# Mutating an antibody Fv against a Reinekea chemotaxis signal transduction protein

Target (residues unprefixed): MTTTTLWRVELDRPLALLEPSVVELVTDGKELRVPYCQTVLQSLLWWRGQWIPVLRTTGHSPTLLVMRALNRPDCPYIALAMAKAPQRCTVTDRAFAPALPLDAADAQSPWHQCALSAVDIESRIVPIIDPALCLNEAFLEGLVTA

Starting Fv (heavy chain H: and light chain L:, each numbered sequentially): VH: QVQLQESGPGLVKPSETLSLTCTVSGFSIEDSAVHWVRQAPGKGLEWLGVILIGVWTLYNTPFTSRLTISVDTSKNQFSLKLSSVTAADTAVYYCARMSSWSLGHWGQGTLVTVSS VL: EIVLTQSPDFQSVTPKEKVTITCRASQSVDDFLHWYQQKPDQSPKLLIKHADELESGIPSRFSGSGSGTDFTLTINSLEAEDAATYYCQQGYDWIYTFGQGTKLEIK

Here is the predicted structure of the unmutated complex.
């Protein structure tokens, strides 16, 4: 039975990231609040010689998780603001939702637009987020209006 | 303790809308899935649909035009509405909580009879 | 739609005998096949998950096997309380389906 490492993140809802997507946790990083796109990004993080976009869904949080957006060379890194550090966990194949994608449902939360799949962790169902999908216009617009 | 309890009107007239609620405790709606399943008298189990993590709904194909599943997080309640009912919709209706991609906790069921 | 076909539809069984119920899927469901027991006027009760994993609190006389399209529920020494209807259910697709049921009665 194969096992997989995931990282749990707590935002407006519990979410998960695959191990390759997690790069670095930054506390009290240098942030610049600017209009980057008219409807979407309001903050940038100075990280390793570059400005990267910050996704912030809840009030002020000093903790930022740098994520790798695989297969997105125009913006390979995105920071995600969170109240708590992400938690590492290990699951078996049976924990993953077997069928994909979850596209038949009404879009009540923008995070579904970034979901690759879902995983059952300790009897909780958690969406697995693809950072590369978190830069699409529909998702970012949903975050702004939410 | 995970608990689910269905409630509803018992009797519904043809062409009207059947409305049920499922009151839950022992789990959080935002990280759970609640399914609705019905069983006509003397018949087998028929899956109706699911609401996953409070945001994704999926309906069994014959019901996509008549069925609405929703949630009220402030009341810990899931709702099912089935419009334009006929006698074929007479059944015991169950709500069930999914865990490990299987239905491990079921309510007691509530009978709904469609009759004029 | 993934169709599950159970066999037999009905079986009358003597206590202490071995009972086998089969479930065949119209396409592979890997091991996302679950078994439920339902007694008259009761809610279904999960017995076996993922084809072969016994649910907590279920007697060890129940077991499951199979993967892909062919699955079996076995009761190794039937007891009177096992008289019930048994259903298989696939959770491979987001649109869940149940088998038609197998009713066991005691002779």
């Amino acid at each position: 039975m194969t096992t997989t490492t995931l990282w749990r993140v707590e935002l407006d809802r519990p979410l998960a990231l695959l191990e390759p997507s997690v790069v670095e946790l930054v506390t009290d990083g240098k942030e610049l609040r600017v209009p980057y796109c008219q409807t979407v990004l309001q903050s940038l993080l100075w990280w390793r010689g570059q400005w990267i976009p910050v996704l912030r869904t809840t009030g002020h949080s000093p903790t930022l998780l740098v994520m790798r957006a695989l297969n997105r060379p125009d913006c390979p890194y995105i920071a995600l603001a969170m109240a708590k550090a992400p938690q590492r966990c290990t699951v078996t194949d049976r924990a993953f939702a077997p069928a994909l994608p979850l596209d038949a449902a009404d879009a009540q939360s923008p995070w579904h637009q970034c979901a690759l799949s879902a995983v059952d962790i300790e009897s909780r169902i958690v969406p697995i987020i693809d950072p590369a999908l978190c830069l699409n216009e529909a998702f970012l617009e949903g975050l702004v209006t939410a | 303790q995970v608990q689910l309890q269905e409630s509803g009107p018992g009797l519904v007239k043809p062409s009207e809308t059947l409305s049920l609620t499922c009151t839950v405790s022992g789990f959080s709606i935002e990280d759970s899935a609640v399914h609705w399943v019905r069983q006509a008298p003397g018949k087998g189990l028929e899956w109706l649909g699911v609401i996953l993590i409070g945001v994704w709904t999926l309906y069994n194909t014959p019901f996509t035009s008549r069925l609405t599943i929703s949630v009220d997080t402030s009341k810990n309640q899931f709702s099912l509405k089935l419009s334009s009912v006929t006698a074929a919709d007479t059944a015991v209706y169950y709500c069930a909580r999914m865990s490990s991609w299987s239905l491990g906790h079921w309510g007691q069921g509530t009978l709904v009879t469609v009759s004029s | 739609e993934i169709v599950l076909t159970q066999s037999p539809d009905f079986q009358s069984v003597t206590p202490k005998e071995k009972v086998t119920i089969t479930c065949r899927a119209s396409q592979s469901v890997d091991d996302f096949l679950h078994w439920y027991q339902q007694k008259p006027d009761q809610s279904p009760k999960l017995l076996i998950k993922h084809a072969d994993e016994l649910e907590s609190g279920i007697p060890s006389r129940f077991s499951g096997s199979g993967s892909g399209t062919d699955f079996t529920l076995t009761i190794n020494s039937l007891e009177a309380e096992d008289a019930a209807t048994y259903y298989c259910q696939q959770g491979y697709d987001w649109i869940y389906t149940f088998g038609q049921g197998t009713k066991l009665e005691i002779k």

Every structure and outcome here is a computational prediction, not a laboratory measurement.

## L:F32M

L:F32M leaves predicted binding about the same. The CDR-L1 phenylalanine rests against P98, whereas methionine finds no steady partner. L:Y92 also leaves P98, but L:W94 picks it up, which may compensate. The starting design stays.

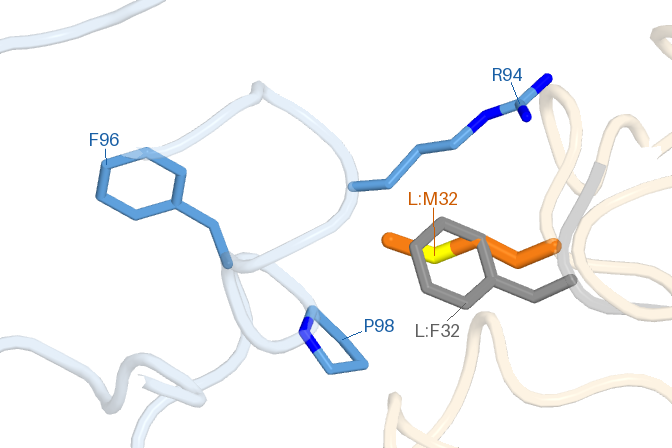
L:F32M beside target R94, F96 and P98, with the old side chain gray, the new one orange and target residues blue. Throughout, dashed lines are the polar contacts of just the one model drawn; the discussion ignores those that don't recur across predictions.

## L:W94F

With L:W94F, the modelled interface holds level. In CDR-L3, phenylalanine keeps tryptophan's contacts with A97 and A99 and adds P98, but cannot hydrogen-bond to the A99 backbone. Added packing may offset the lost bond. The mutation is not kept.

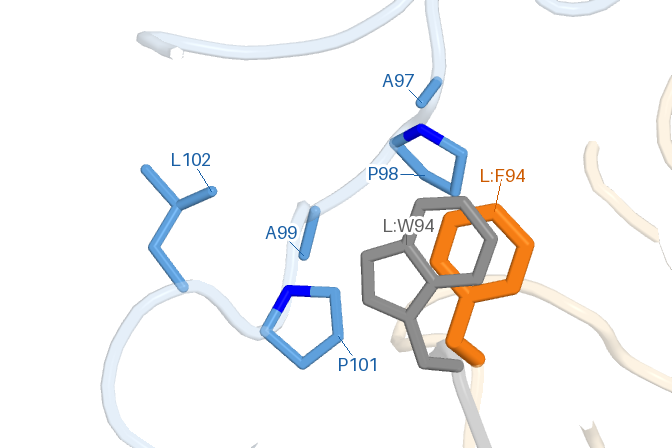
L:W94F with target A97, P98, A99, P101 and L102.

## L:Y92F

L:Y92F is expected neither to help nor to hurt. Either ring lies against P98, suggesting that the hydroxyl of this CDR-L3 tyrosine contributes little. Tyrosine remains.

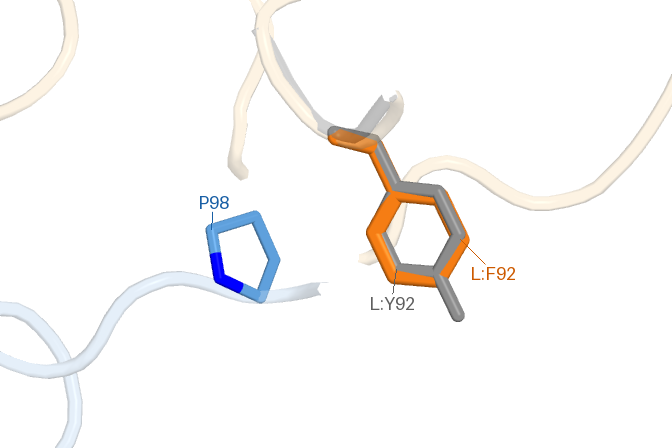
L:Y92F next to target P98.

## L:E53R

The L:E53R mutant is a far poorer predicted binder. The CDR-L2 glutamate forms a salt bridge with R94; with arginine there, the antibody cannot be placed reliably on the target. Trading attraction for repulsion between positive charges is the likely cause, and glutamate stays.

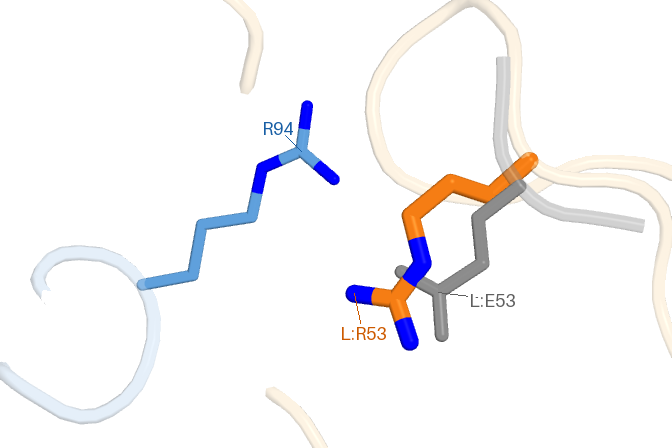
L:E53R and target R94.

## H:L52V

H:L52V improves the modelled interface. This CDR-H2 position touches I125 as either leucine or valine, so the differences lie around it. H:D31 gains P14, H:V55 gains P127, and the H:G54 backbone hydrogen-bonds to Q108, while H:I53 leaves I125 and H:R97 loses its bond to S123. The shorter side chain may let the loop settle more favorably. This becomes the best design so far.

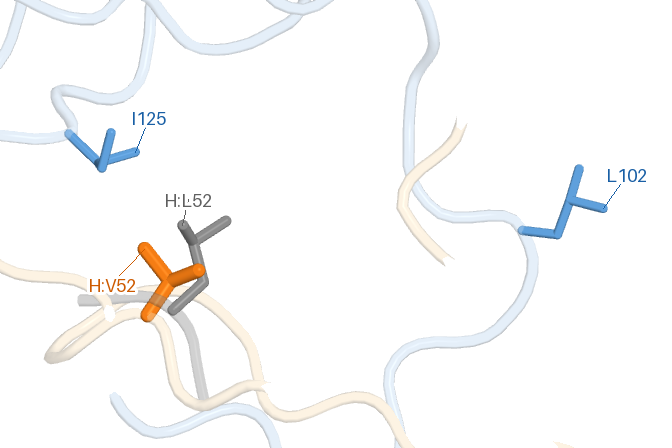
H:L52V with target L102 and I125.

## H:W56L

Adding H:W56L gives a better predicted binder. Tryptophan sits against P101 and A118, while leucine instead hydrogen-bonds through its backbone to S109. Nearby in CDR-H2, H:G54 now pairs backbone to backbone with Q108 and W111, although H:T57 loses such a bond to D106. Less bulk may let the loop's main chain approach the target. The mutation is carried forward.

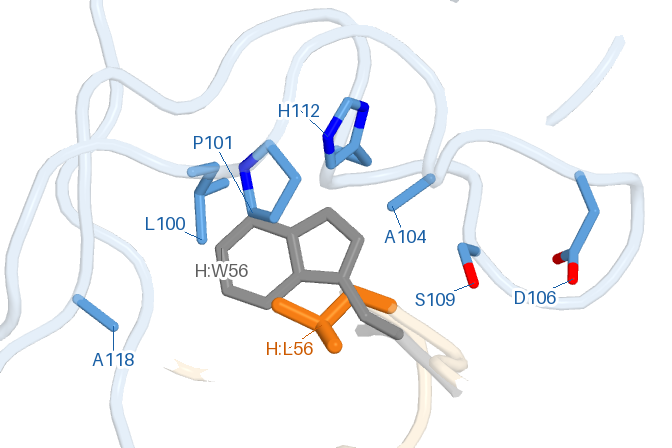
H:W56L among target residues including P101, D106, S109, H112 and A118.

## L:W94I

L:W94I is expected to hurt. Tryptophan now covers A97, P98, L100, P101 and A118 and hydrogen-bonds to the P98 backbone; isoleucine retains only P101. The H:G54 bonds to Q108 and W111 also disappear. L:F32 and L:Y92 move onto P98, apparently without making up the loss. The mutant is set aside.

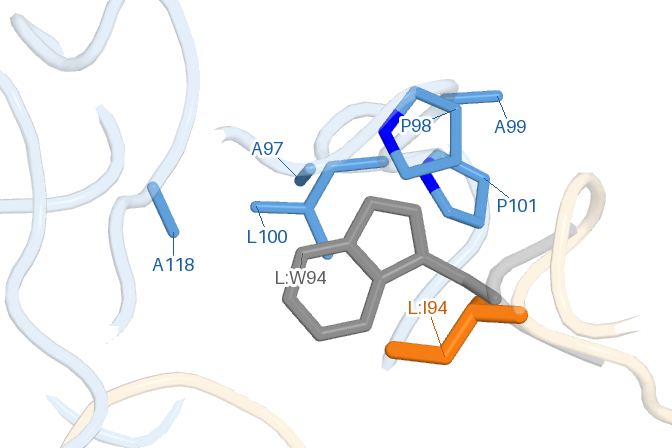
L:W94I alongside target A97 to P101 and A118.

## H:I53N + L:D31E + L:F32W + L:W94I

With H:I53N + L:D31E + L:F32W + L:W94I, the modelled interface improves. H:I53 offers only a backbone hydrogen bond to R13, whereas the polar asparagine nestles against H112 and I125, hydrogen-bonding to the former and to the latter's backbone. L:E31 keeps the R94 salt bridge and, being longer, also lies against that arginine. L:W32 spans R94 and P98, where phenylalanine reaches only R94. L:I94 touches L100 and P101, a smaller patch than tryptophan covers.

Since L:W94I alone is unfavorable, its companions probably outweigh or accommodate it, but none can be credited individually. All four enter the best design so far.

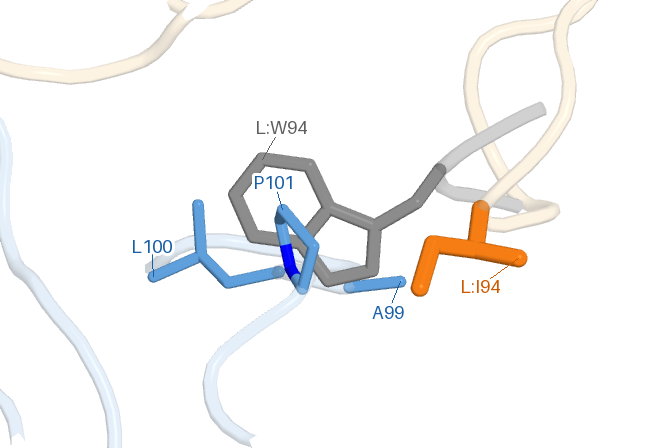
L:W94I with target A99, L100 and P101, the old binder superposed on the new pose.

## H:A33F + H:V55N + L:W32L + L:I94N

H:A33F + H:V55N + L:W32L + L:I94N is expected to hurt badly. Beforehand, H:A33 grazes I125, H:V55 meets S109, L:W32 covers R94 and P98, and L:I94 contacts L100 and P101. The mutant has no dependable pose and is dropped. Crowding near I125 and lost nonpolar packing are both plausible, but cannot be separated.

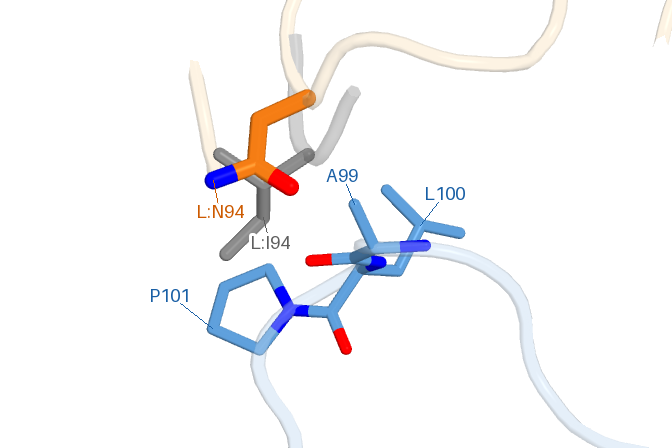
L:I94N near target A99, L100 and P101.

## L:G91S

Predicted binding is essentially unchanged by L:G91S. Glycine and serine both merely brush P98, so this CDR-L3 site seems to accept a small side chain without benefiting. Glycine stays.

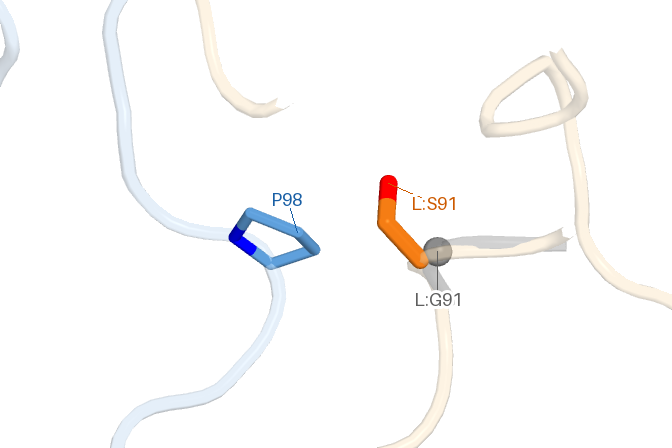
L:G91S beside target P98.

## H:V55Y + H:L56F + L:D52S + L:Y92W

The modelled interface deteriorates sharply with H:V55Y + H:L56F + L:D52S + L:Y92W. Aromatic rings replace the valine on S109 and the leucine among P101, A104, A105 and H112. Serine removes a charge paired with R94, while L:Y92 only skims P98 and A99 to begin with. No convincing complex emerges to show whether added bulk or the missing salt bridge matters more. None of these mutations is kept.

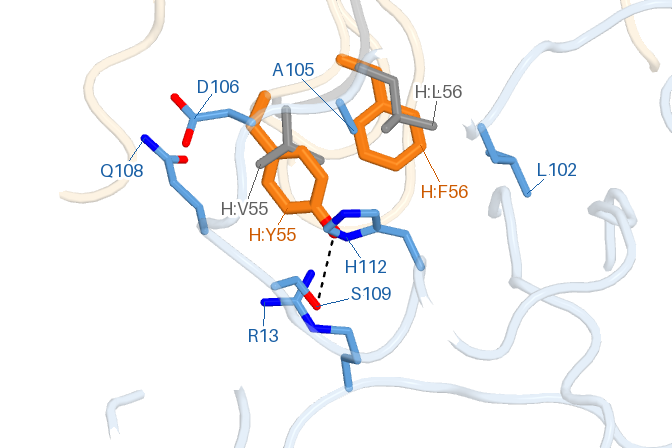
H:V55Y + H:L56F with target residues including A105, Q108, S109 and H112.

## H:N53G + H:L56W + L:W32F + L:I94W

H:N53G + H:L56W + L:W32F + L:I94W yields a much poorer predicted binder. Glycine gives up asparagine's hold on H112 and I125, making only a backbone bond to R13. The other mutations restore starting residues: H:W56 touches L102 instead of leucine's broader patch, L:F32 keeps P98 but loses R94, and L:W94 meets A99 instead of L100 and P101. Losses are spread over both chains, so no single mutation takes the blame. The mutant is discarded.

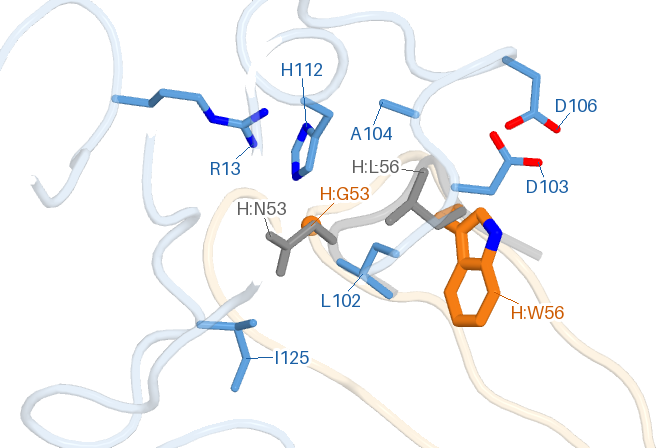
H:N53G + H:L56W amid target residues including R13, L102, H112 and I125.

## H:A33L + H:N53G + H:L56W + L:I94W

The combination H:A33L + H:N53G + H:L56W + L:I94W is expected to hurt severely. It removes the asparagine bonded to H112 and I125 and enlarges side chains facing I125 and P101. Its placement is too uncertain to read new contacts. L:W32 is retained here, yet is not enough to rescue the set. The best design so far stands.

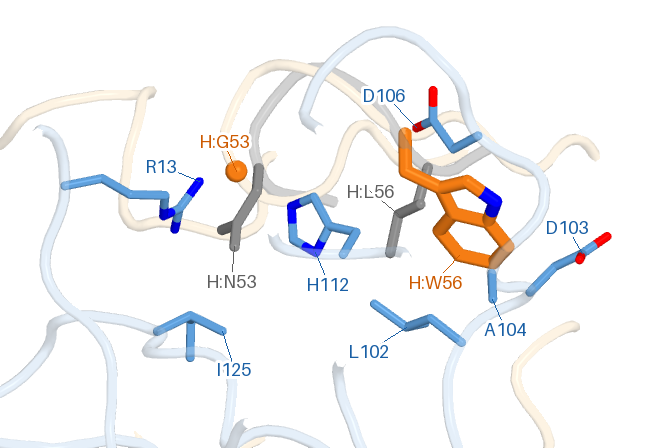
H:N53G + H:L56W shown with target R13, L102, A104, H112, I125 and neighbors.

## H:V52F

H:V52F makes the modelled interface deteriorate greatly. Phenylalanine keeps I125 and adds L100; H:V55 gains Q108 while H:L56 loses A105. These modest shifts do not explain so large a drop. Together with valine's advantage over leucine, however, the result suggests limited room here. Valine stays.

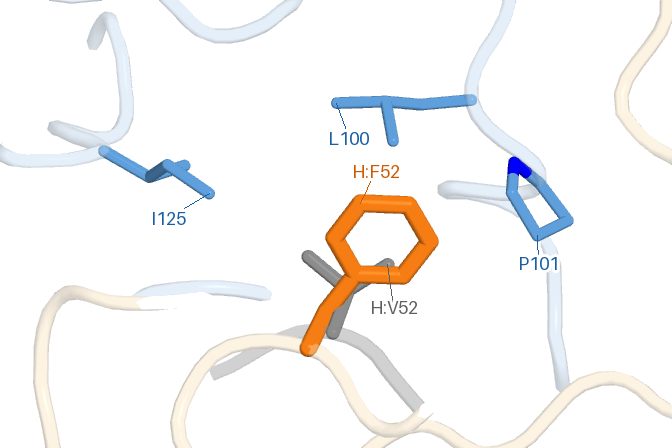
H:V52F with target L100, P101 and I125.

## H:E30D + H:L56K + H:W101I + L:H50T

The mutant H:E30D + H:L56K + H:W101I + L:H50T is a far poorer predicted binder. It shrinks the CDR-H3 tryptophan lodged between the A95–P98 stretch and the A118–D120 strand, and puts a charge into the largely nonpolar H:L56 site. It also replaces L:H50, which leans on R94, and H:E30, whose backbone bonds to R13. Without a trustworthy pose, the causes remain entangled. The set is rejected.

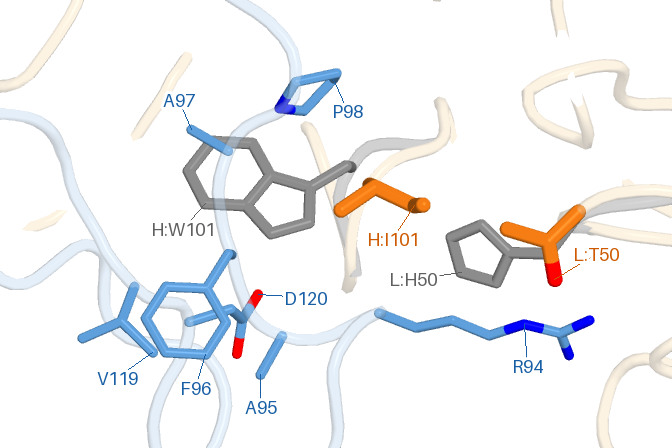
H:W101I + L:H50T overlaid on the earlier design's pose, with target R94 to P98, V119 and D120.

## H:W101Y

On its own, H:W101Y is expected to hurt greatly. Tryptophan hydrogen-bonds to the A95 backbone and fits against A95 to P98, L100, A118 to D120 and I125. With tyrosine, no credible binding arrangement is found. Its smaller ring probably cannot fill this site or reproduce the indole's hydrogen bond, so tryptophan is retained.

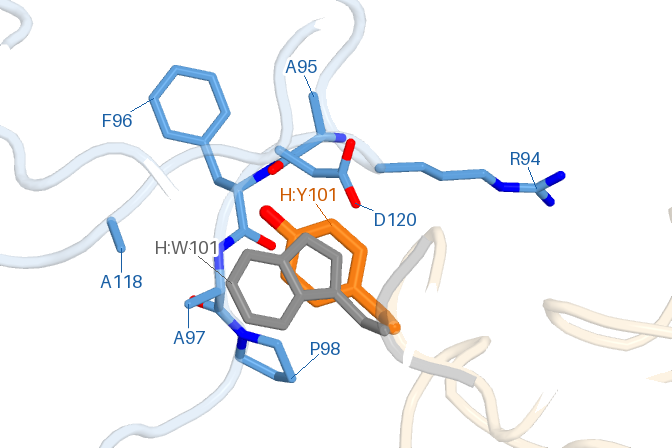
H:W101Y overlaid on the earlier design's pose, with target R94 to P98, A118 and D120.

## The final design

The best design overall carries H:L52V + H:I53N + H:W56L + L:D31E + L:F32W + L:W94I. It is a far better predicted binder than the start, with a confidently modelled interface.

Final sequence: VH: QVQLQESGPGLVKPSETLSLTCTVSGFSIEDSAVHWVRQAPGKGLEWLGVIVNGVLTLYNTPFTSRLTISVDTSKNQFSLKLSSVTAADTAVYYCARMSSWSLGHWGQGTLVTVSS VL: EIVLTQSPDFQSVTPKEKVTITCRASQSVDEWLHWYQQKPDQSPKLLIKHADELESGIPSRFSGSGSGTDFTLTINSLEAEDAATYYCQQGYDIIYTFGQGTKLEIK

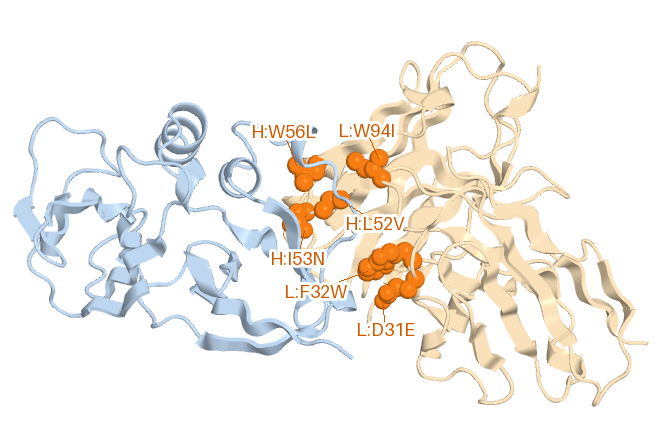
The whole final complex, with the target pale blue, the binder pale orange and side chains that differ from the start as orange spheres.

## What this target wants from a binder

The predictions favor tryptophan at H:101, anchored in the mostly hydrophobic site around F96, V119 and I125. Even tyrosine is a poor substitute.

They also favor negative charge around R94, supplied by L:E31, L:D52 and L:E53, with the rings of L:W32 and L:H50 alongside. On the heavy chain, H:D31 pairs with R124, though no mutation tests it.

In CDR-H2, modest size is preferred: valine at H:52 against I125, and leucine at H:56 near P101 and H112. Asparagine at H:53 supplies hydrogen bonds to H112 and the I125 backbone, but its benefit is seen only in combination. Likewise, isoleucine at L:94 is supported only with its accompanying mutations. Conservative changes at L:91 and L:92, at the edge near P98, matter little.

The predictions argue against arginine at L:53, bulky aromatics at H:52 or H:56, and shrinking H:W101. Enlarging H:A33 and stripping H:N53 to glycine also look risky, although both appear only alongside other mutations.